Design review of a nanobody against a bacterial ArsR/SmtB family transcription factor

The target was a bacterial metalloregulator of the ArsR/SmtB family, whose members typically repress transcription until they sense a metal or metalloid. The site on it spanned several helices, the loops beside them and a stretch of beta structure, with a mixture of acidic, basic and nonpolar side chains.

Target sequence: MQNEIQLFKALSDSTRLRMLLLLLNNGELCVCDLMGSLDIPQSTASRHLALLRNAGLVDGERHGTWMYYRLVENQTLGSTLLAGVKQHCSGLETAIKDQQRCLEFLRSKNSSPCRIENNRQEQ

Starting nanobody sequence: EVQLVESGGGVVQPGGSLRLSCAASGFIDPPLSMYWYRQAAGIERELIASIRRLGNTYYVDSVKGRFTISRDNSENTMYLQMNSLRAEDTGLYYCAALIRVDDVRPAKYWGQGTLVTVSS

Structure prediction before any mutation:
């Protein structure tokens, strides 16, 4: 039961739901994409991504010096809950505005998606 | 069913050029992102370039300025133009794509790989 409770706790946050919706819509995003889309500092974005990763909802992959995040692909309780989140939350004004900001942010940047902090920060 | 088919690999001399292609099929919406990975003998597969549906690109430092990724969304084909090839570019080149088929969640799909050999 602990894994299931951890999963529900990870979903019980506005910022994390917004991140999950952005990942559902866009596939793969780096921390800077999430920062720009949600207008949050890097430390906030990194903390929420760690909580989502620890809950088994997101996975990270290093692309050179940058860390990219995407939803975990397996068929689990997480997949079922994310389908419900998409169905019931994608039409909310906040979700629509977040997606619009994300697309604007992605179009405005070139090949430098994220800035690296020095070796004390999330990679 | 989703299929990714690479082509364009071969043998080339140092300083030469090759163009790799990856054709994607078996989906309703175009891939969200497409990727080239490279695997040299005895080494883990590494991402070398990627391109989003919106056209944003990424390159690792070792290929930046020499390799150019592009995609044609109307044909769902991605290309990798490789110029100024070096011996260390030798390896198996894999296409990958982030695709939504029947699910609310996108999944990553892989091609079989195409061999590039740079020999002096």
């Amino acid at each position: 039961m602990q894994n299931e409770i951890q999963l529900f706790k990870a979903l019980s946050d506005s910022t994390r739901l917004r991140m999950l919706l952005l990942l559902l819509n866009n596939g793969e995003l780096c921390v800077c994409d999430l920062m720009g889309s949600l207008d949050i500092p890097q430390s906030t974005a990194s903390r929420h991504l760690a909580l989502l990763r620890n809950a088994g909802l997101v996975d990270g992959e290093r692309h050179g010096t940058w860390m990219y995040y995407r939803l975990v692909e397996n068929q689990t309780l997480g997949s079922t809950l994310l389908a419900g989140v998409k169905q019931h939350c994608s039409g909310l004004e906040t979700a629509i505005k977040d997606q619009q900001r994300c697309l604007e942010f992605l179009r405005s940047k070139n090949s430098s998606p994220c800035r690296i902090e020095n070796n004390r920060q999330e990679q | 069913e989703v299929q990714l088919v690479e082509s364009g690999g071969g043998v080339v001399q140092p300083g030469g050029s090759l163009r790799l292609s990856c054709a994607a099929s078996g989906f309703i919406d175009p891939p969200l992102s497409m990727y080239w990975y490279r695997q040299a003998a005895g080494i883990e597969r590494e991402l070398i370039a990627s391109i989003r549906r919106l056209g944003n690109t990424y390159y690792v430092d070792s290929v930046k300025g020499r390799f150019t990724i592009s995609r044609d969304n109307s044909e769902n084909t991605m290309y990798l133009q490789m110029n100024s090839l070096r011996a260390e570019d030798t390896g198996l080149y894999y296409c990958a794509a982030l695709i939504r088929v029947d699910d609310v969640r996108p999944a990553k799909y892989w091609g079989q790989g195409t061999l590039v050999t740079v020999s002096s």

Every structure here was computed, and every statement about binding is a prediction from a modelled interface, not a measurement. Residues are numbered sequentially along each chain, without an antibody numbering scheme.

In the starting model, the 120-residue nanobody used its three CDR loops and part of its framework. Its Tyr35 and Leu98 met target Glu28, its Arg52 formed a salt bridge with target Asp33, and its Leu47 and Tyr58 lay against target His63. Further along, CDR3 ran past target Glu73, Ser79 and Lys86. Each new design was made from, and compared with, the best one up to that point, called the working design.

Ala107Pro, in CDR3, was expected to give a much weaker binder than the starting sequence. The alanine had rested against target Glu73, whereas the proline design could not be placed reliably on the target. Proline restricts the backbone and removes its amide hydrogen, so it may have distorted this part of the loop. Alanine stayed in the working design.

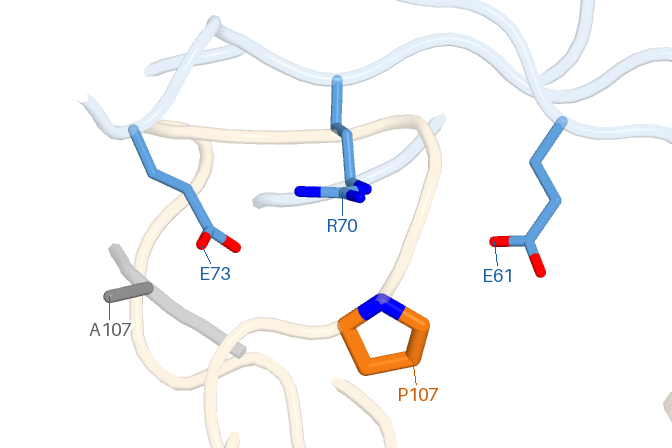
Ala107Pro is overlaid on the earlier design's pose, with the old side chain in gray, the new one in orange, and target Glu61, Arg70 and Glu73 in blue. Throughout, dashed lines are the polar contacts of just the one model drawn; the text counts only contacts that most of the models share.

With Leu98Asn, also in CDR3, the nanobody was expected to be a far weaker binder. Leucine had packed against the target loop at Gly27 and Glu28, and without it no dependable arrangement of the complex emerged. Asparagine is similar in size but polar, and covering its amide without suitable hydrogen-bond partners would probably be costly. The substitution was dropped.

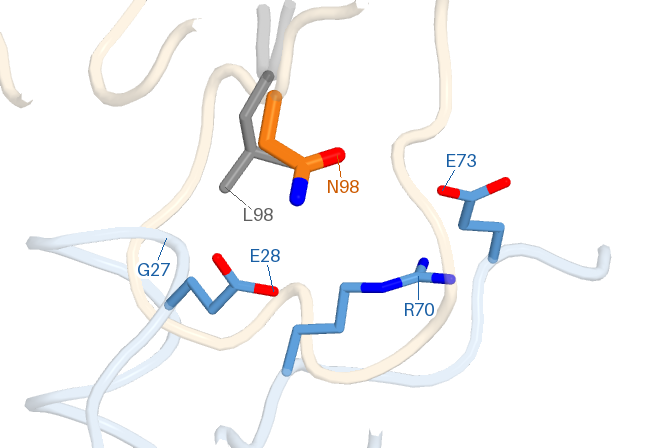
Leu98Asn is superimposed on the earlier design's pose beside target Gly27, Glu28, Arg70 and Glu73.

The CDR3 substitution Arg105Ser left the expected binding strength about the same. Arginine had stretched across target Leu71, Glu73 and Ser79, hydrogen bonding to Ser79 and to the backbone of Val72 and Glu73. Serine kept only the packing against Glu73 and a bond to Ser79. Elsewhere, binder Arg52 gained a hydrogen bond to the backbone of target Asn26 and binder Lys108 a salt bridge with target Glu28, while binder Tyr37 lost its bond to target Glu61. These shifts may have balanced out, and the working design kept its arginine.

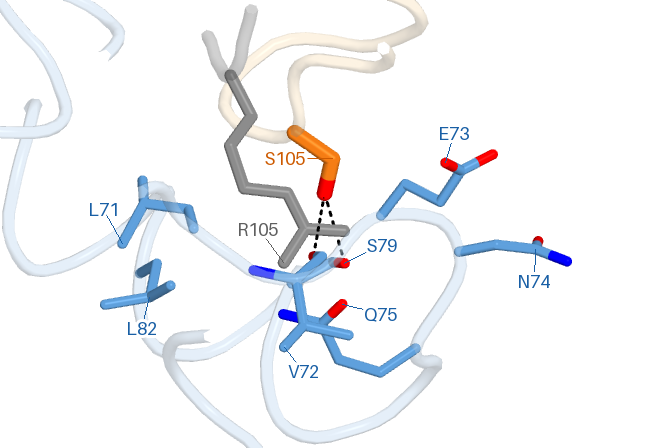
Arg105Ser is shown with target Leu71 through Gln75, Ser79 and Leu82.

A design combining Ile28Thr in CDR1 with Ala107Arg in CDR3 was expected to be a stronger binder. Binder position 28 made no lasting contact with the target before or after, and Arg107 lay against target Glu73 as alanine had. A positive side chain near that acidic residue was plausibly favorable, and unlike proline it left the backbone amide intact. The contacts showed no clear gain, however, and neither substitution was tried alone, so neither could take the credit. Both entered the working design.

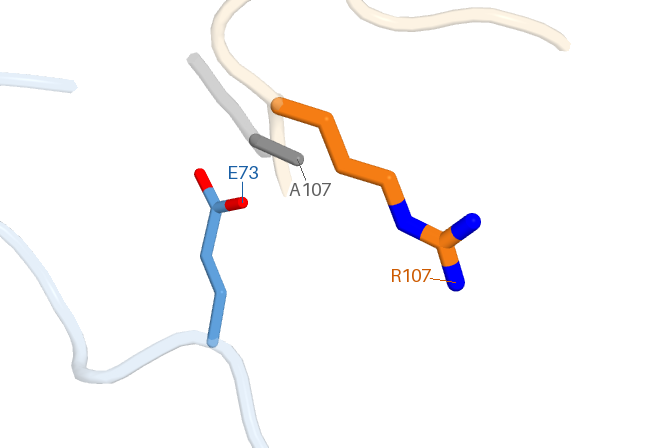
Ala107Arg is shown next to target Glu73.

Leu32Phe, in CDR1, was expected to make a stronger binder. Leucine had only grazed target Asn25, Asn26 and Gly27, while phenylalanine settled against Asn26 and Gly27. Glycine leaves the backbone exposed, and a broad, flat ring probably covered that surface better than a branched chain could. Binder Ser33 also gained a hydrogen bond to target Glu28, and binder Val104 reached target Leu82. Binder Arg52 moved its packing from target Leu106 to Tyr68, and binder Tyr37 stopped packing against target Glu61. Phe32 was carried forward.

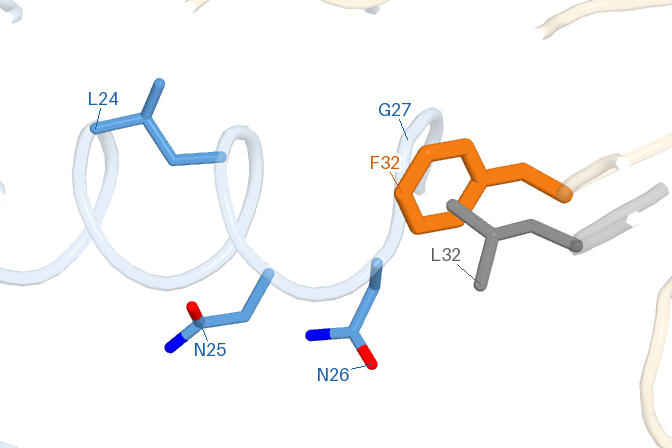
Leu32Phe appears alongside target Leu24, Asn25, Asn26 and Gly27.

The design carrying Arg100Leu in CDR3 was expected to be about as strong a binder as the working design. Arginine had donated a hydrogen bond to the backbone of target Leu24, but it also sat near the positive charge of target Lys86. Leucine gave up both the bond and the repulsion, and merely brushed Lys86. Those effects may have offset each other, although packing also shifted elsewhere, including a new contact between binder Leu98 and target Arg70. Arg100 was retained.

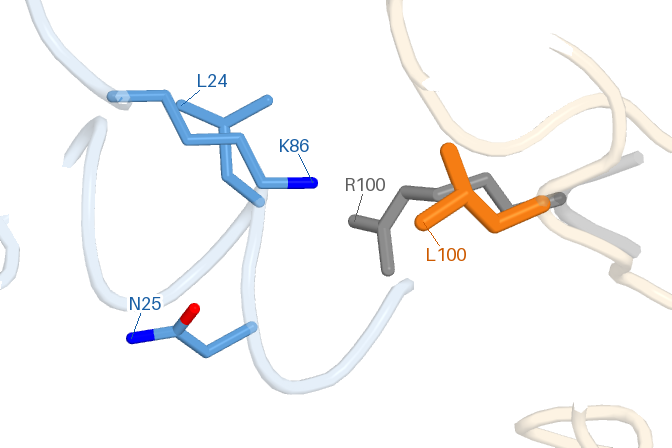
Arg100Leu is shown with target Leu24, Asn25 and Lys86.

Asp29Phe in CDR1 and Arg53Ile in CDR2, made together, were expected to yield a weaker binder. Neither position touched the target consistently in either design. Binder Pro106 gained contact with target Gly27 and binder Arg105 lost a hydrogen bond to the backbone of target Gly78, but these indirect changes did not clearly explain the result. Exchanging charged residues for hydrophobic ones may have altered the loop shapes. Neither substitution was kept.

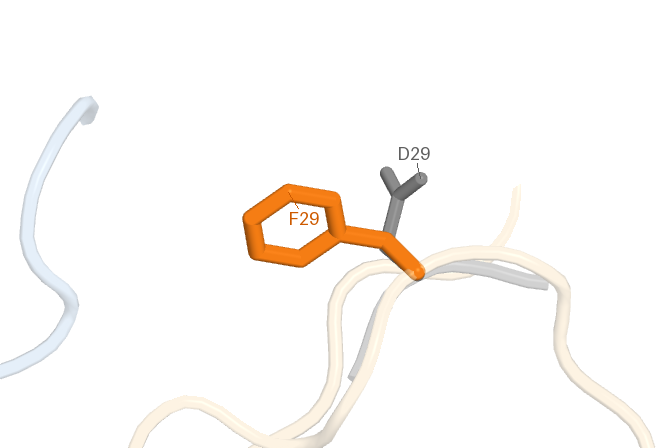
Asp29Phe is shown with no target residue near enough to be drawn.

Arg100Ile was expected to produce a weaker binder. The hydrogen bond to the backbone of target Leu24 disappeared, leaving only glancing contact with Leu24 and Lys86. Some packing was gained elsewhere, but binder Ser33 lost its bond to target Glu28, and binder Val104 and Arg105 lost their packing against target Leu82 and Val72, respectively. Because leucine had been tolerated here, losing the arginine was unlikely to be the whole cause. Isoleucine branches closer to the backbone and may have fitted the loop less well. The working design was unchanged.

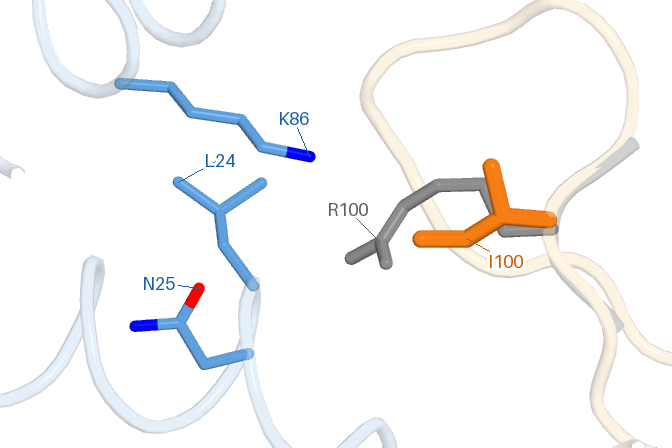
Arg100Ile is drawn beside target Leu24, Asn25 and Lys86.

Pairing Arg52Gly with Tyr58Trp, both in CDR2, gave a design expected to be a much weaker binder. Arg52 had formed a salt bridge with target Asp33 and leaned on Tyr68, though it lay near the like charge of target Lys109. Tyr58 had packed against target His63 and Gly64 and hydrogen bonded to the Gly64 backbone. The new design had no trustworthy placement on the target. Glycine removed the charge and probably loosened the loop, while tryptophan added bulk and lacked the tyrosine hydroxyl. Either or both could have been responsible, and the pair was discarded.

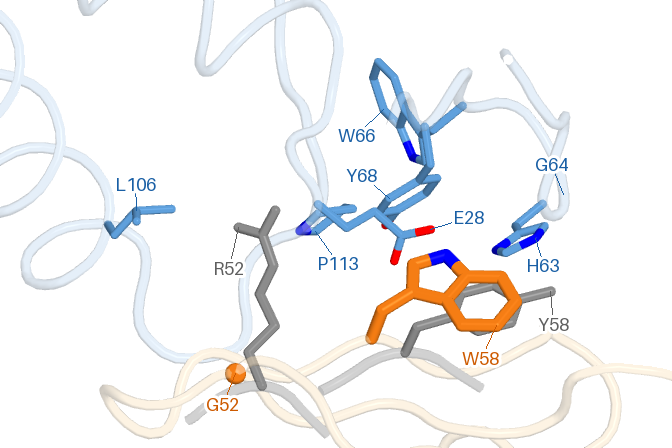
Tyr58Trp and Arg52Gly are shown with target Glu28, His63, Gly64, Trp66, Tyr68, Leu106 and Pro113.

The Leu98Arg design was expected to be a far weaker binder. In place of leucine's packing against target Gly27 and Glu28, arginine lay against Gly27 and Arg70 and formed salt bridges with target Glu28, Glu61 and Glu73. Those pairings looked attractive, but they brought its charge close to that of Arg70. Repulsion, crowding and the cost of stripping water from charged groups may have outweighed them, a reminder that added salt bridges need not improve an interface. Leucine remained.

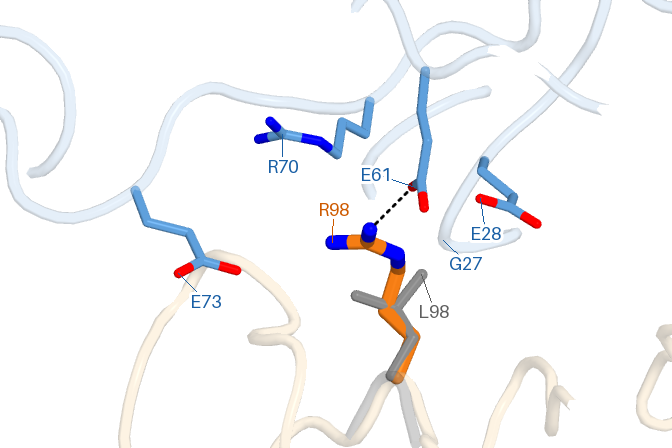
Leu98Arg is shown among target Gly27, Glu28, Glu61, Arg70 and Glu73.

Phe32Ala together with Arg100Asn was expected to result in a much weaker binder. The design lost the ring that had covered target Asn26 and Gly27, along with the long side chain that had reached the backbone of target Leu24. Its position on the target was too uncertain for new contacts to be read. Loss of the ring was a plausible cause, given the earlier gain from phenylalanine, but this design could not separate the two substitutions. Both were left behind.

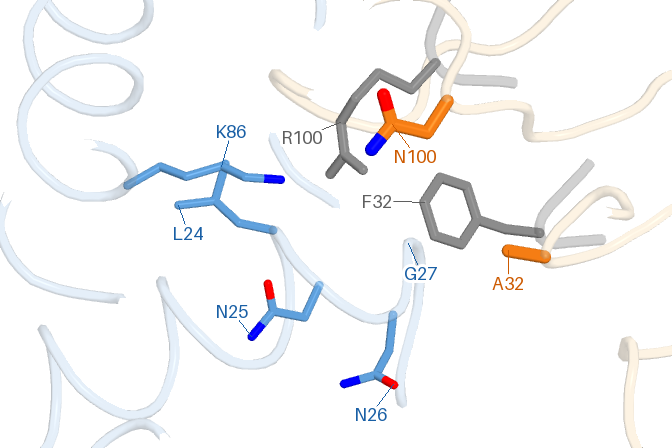
Phe32Ala and Arg100Asn appear with target Leu24 through Gly27 and Lys86.

With Leu98Phe, the expectation was a much weaker binder. Phenylalanine kept leucine's contacts with target Gly27 and Glu28 and added Arg70. Further along CDR3, binder Arg105 shifted from target Gly78 and Ser79 toward Glu73 and Asn74. The local contacts alone did not account for so large a drop, but the rigid ring may have been too bulky and displaced the loop. Hydrophobic character alone seemed insufficient here, and the substitution was not adopted.

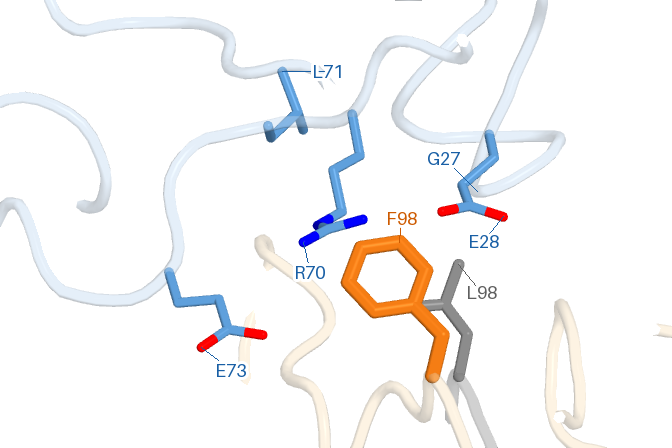
Leu98Phe is shown with target Gly27, Glu28, Arg70, Leu71 and Glu73.

Phe32Asn, made on its own, was expected to leave the nanobody a far weaker binder. Where phenylalanine had rested on target Asn26 and Gly27, the asparagine design gave no reliable model of the complex. Taken with the advantage of phenylalanine over leucine, this suggested that the position needed a broad nonpolar surface, which a small amide could not supply. The working design kept Phe32.

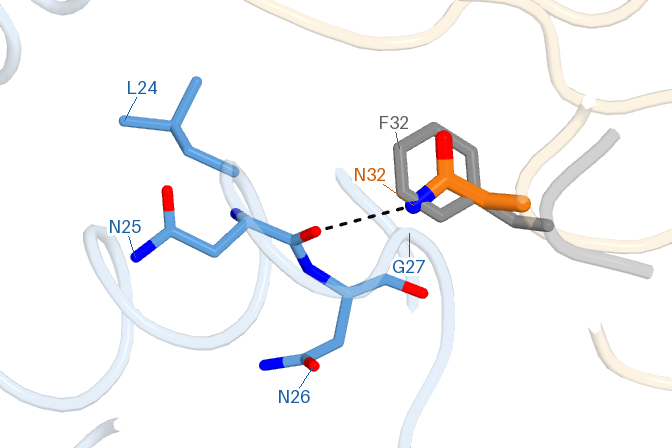
Phe32Asn is drawn with target Leu24, Asn25, Asn26 and Gly27.

The CDR3 substitution Pro106Ile was expected to give a stronger binder. Proline had made only faint contact with target Gly27, Leu71 and Glu73, whereas isoleucine packed against the nonpolar target residue Leu24. Nearby, binder Asp103 gained a salt bridge and a backbone hydrogen bond to target Lys86, and binder Val104 reached target Ser79. Binder Arg105 lost its contacts with target Val72, as did binder Arg52 with target Tyr68. The benefit probably came from better hydrophobic packing and from a backbone freer to settle against the target's helices. Ile106 joined the working design.

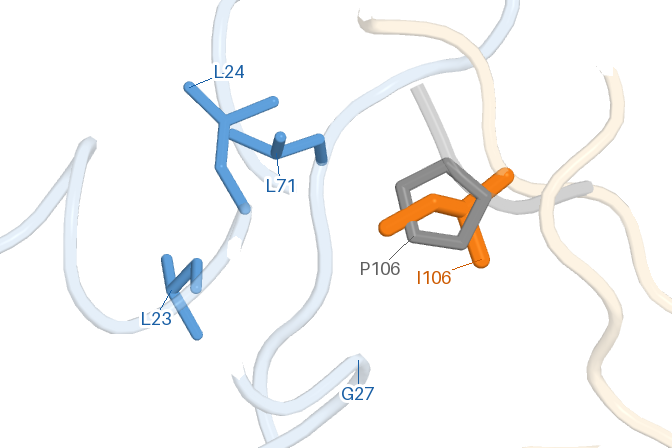
Pro106Ile is shown near target Leu23, Leu24, Gly27 and Leu71.

Leu98His was expected to make a much weaker binder. In the working design, leucine now lay against target Gly27, Glu28 and Arg70. Histidine hydrogen bonded to Glu28 and Arg70 but packed only against Arg70, and binder Ile106 lost its hold on target Leu24. As with arginine, polar interactions apparently failed to make up for the fit of the aliphatic side chain. The substitution was set aside.

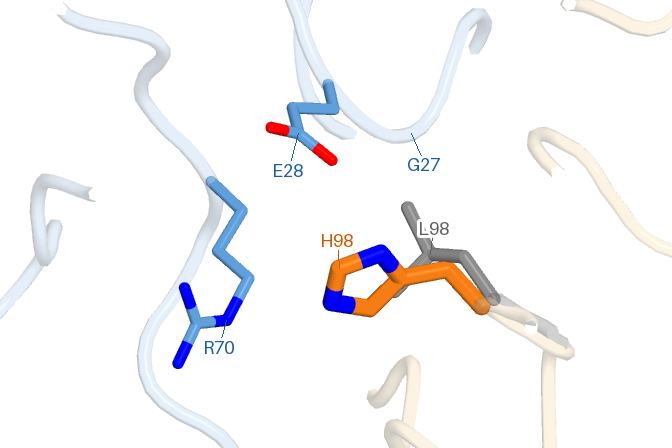
Leu98His appears beside target Gly27, Glu28 and Arg70.

The design with Leu98Met was expected to be a weaker binder. Methionine preserved the packing against target Glu28 and Arg70 but lost Gly27, while binder Arg52 gained a hydrogen bond to the backbone of target Asn26. Being flexible and nonpolar, methionine may have imitated leucine better than the other replacements did, which would fit its smaller penalty, but it lacked the compact branched shape. Leu98 stayed.

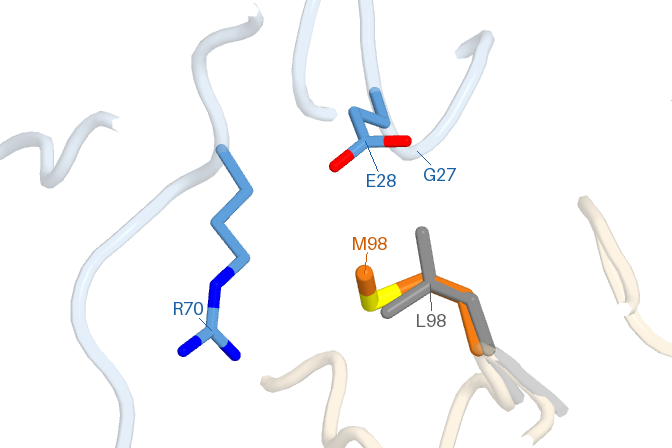
Leu98Met is shown with target Gly27, Glu28 and Arg70.

The best design overall carried Ile28Thr, Leu32Phe, Pro106Ile and Ala107Arg. It was expected to be a much stronger binder than the starting nanobody, and its interface was predicted with confidence.

Final nanobody sequence: EVQLVESGGGVVQPGGSLRLSCAASGFTDPPFSMYWYRQAAGIERELIASIRRLGNTYYVDSVKGRFTISRDNSENTMYLQMNSLRAEDTGLYYCAALIRVDDVRIRKYWGQGTLVTVSS

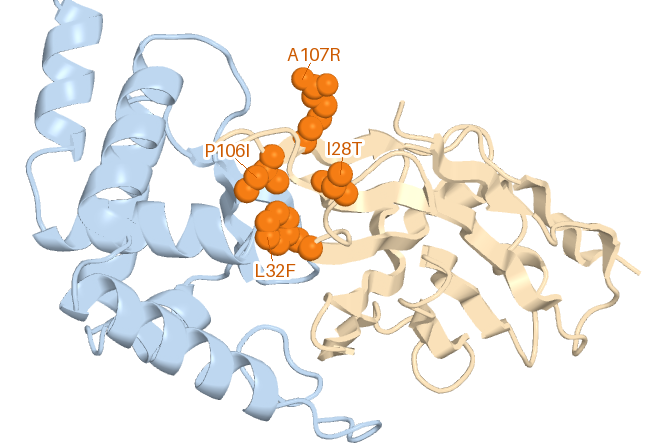
The whole final complex is shown with the target in pale blue, the binder in pale orange, and the side chains that differ from the start as orange spheres.

The predictions favored well-fitted nonpolar side chains around the target stretch from Leu24 to Glu28. On the binder, that meant an aromatic ring at position 32 over target Asn26 and Gly27, leucine at 98 against target Gly27, Glu28 and Arg70, and isoleucine at 106 against target Leu24. Binder Val104, which was never varied, extended this packing to target Ser79, Leu82 and Ala83.

Around that patch, the favored model paired binder Arg52 with target Asp33, binder Asp103 with target Lys86, binder Arg107 with target Glu73 and binder Lys108 with target Glu61. Binder Tyr35, Tyr37 and Tyr58 hydrogen bonded to target Glu28, Glu61 and the Gly64 backbone, respectively. The individual value of these polar contacts was not isolated. Binder position 105 tolerated serine, and position 100 tolerated leucine but not isoleucine.

The predictions argued against polar, charged or aromatic residues at binder position 98, and less strongly against methionine there. They also disfavored asparagine at 32, proline at 107, and the paired changes tried at 29 and 53, at 52 and 58, and at 32 and 100. Close to target Gly27 and Glu28, they favored a matching nonpolar shape over extra hydrogen bonds or salt bridges.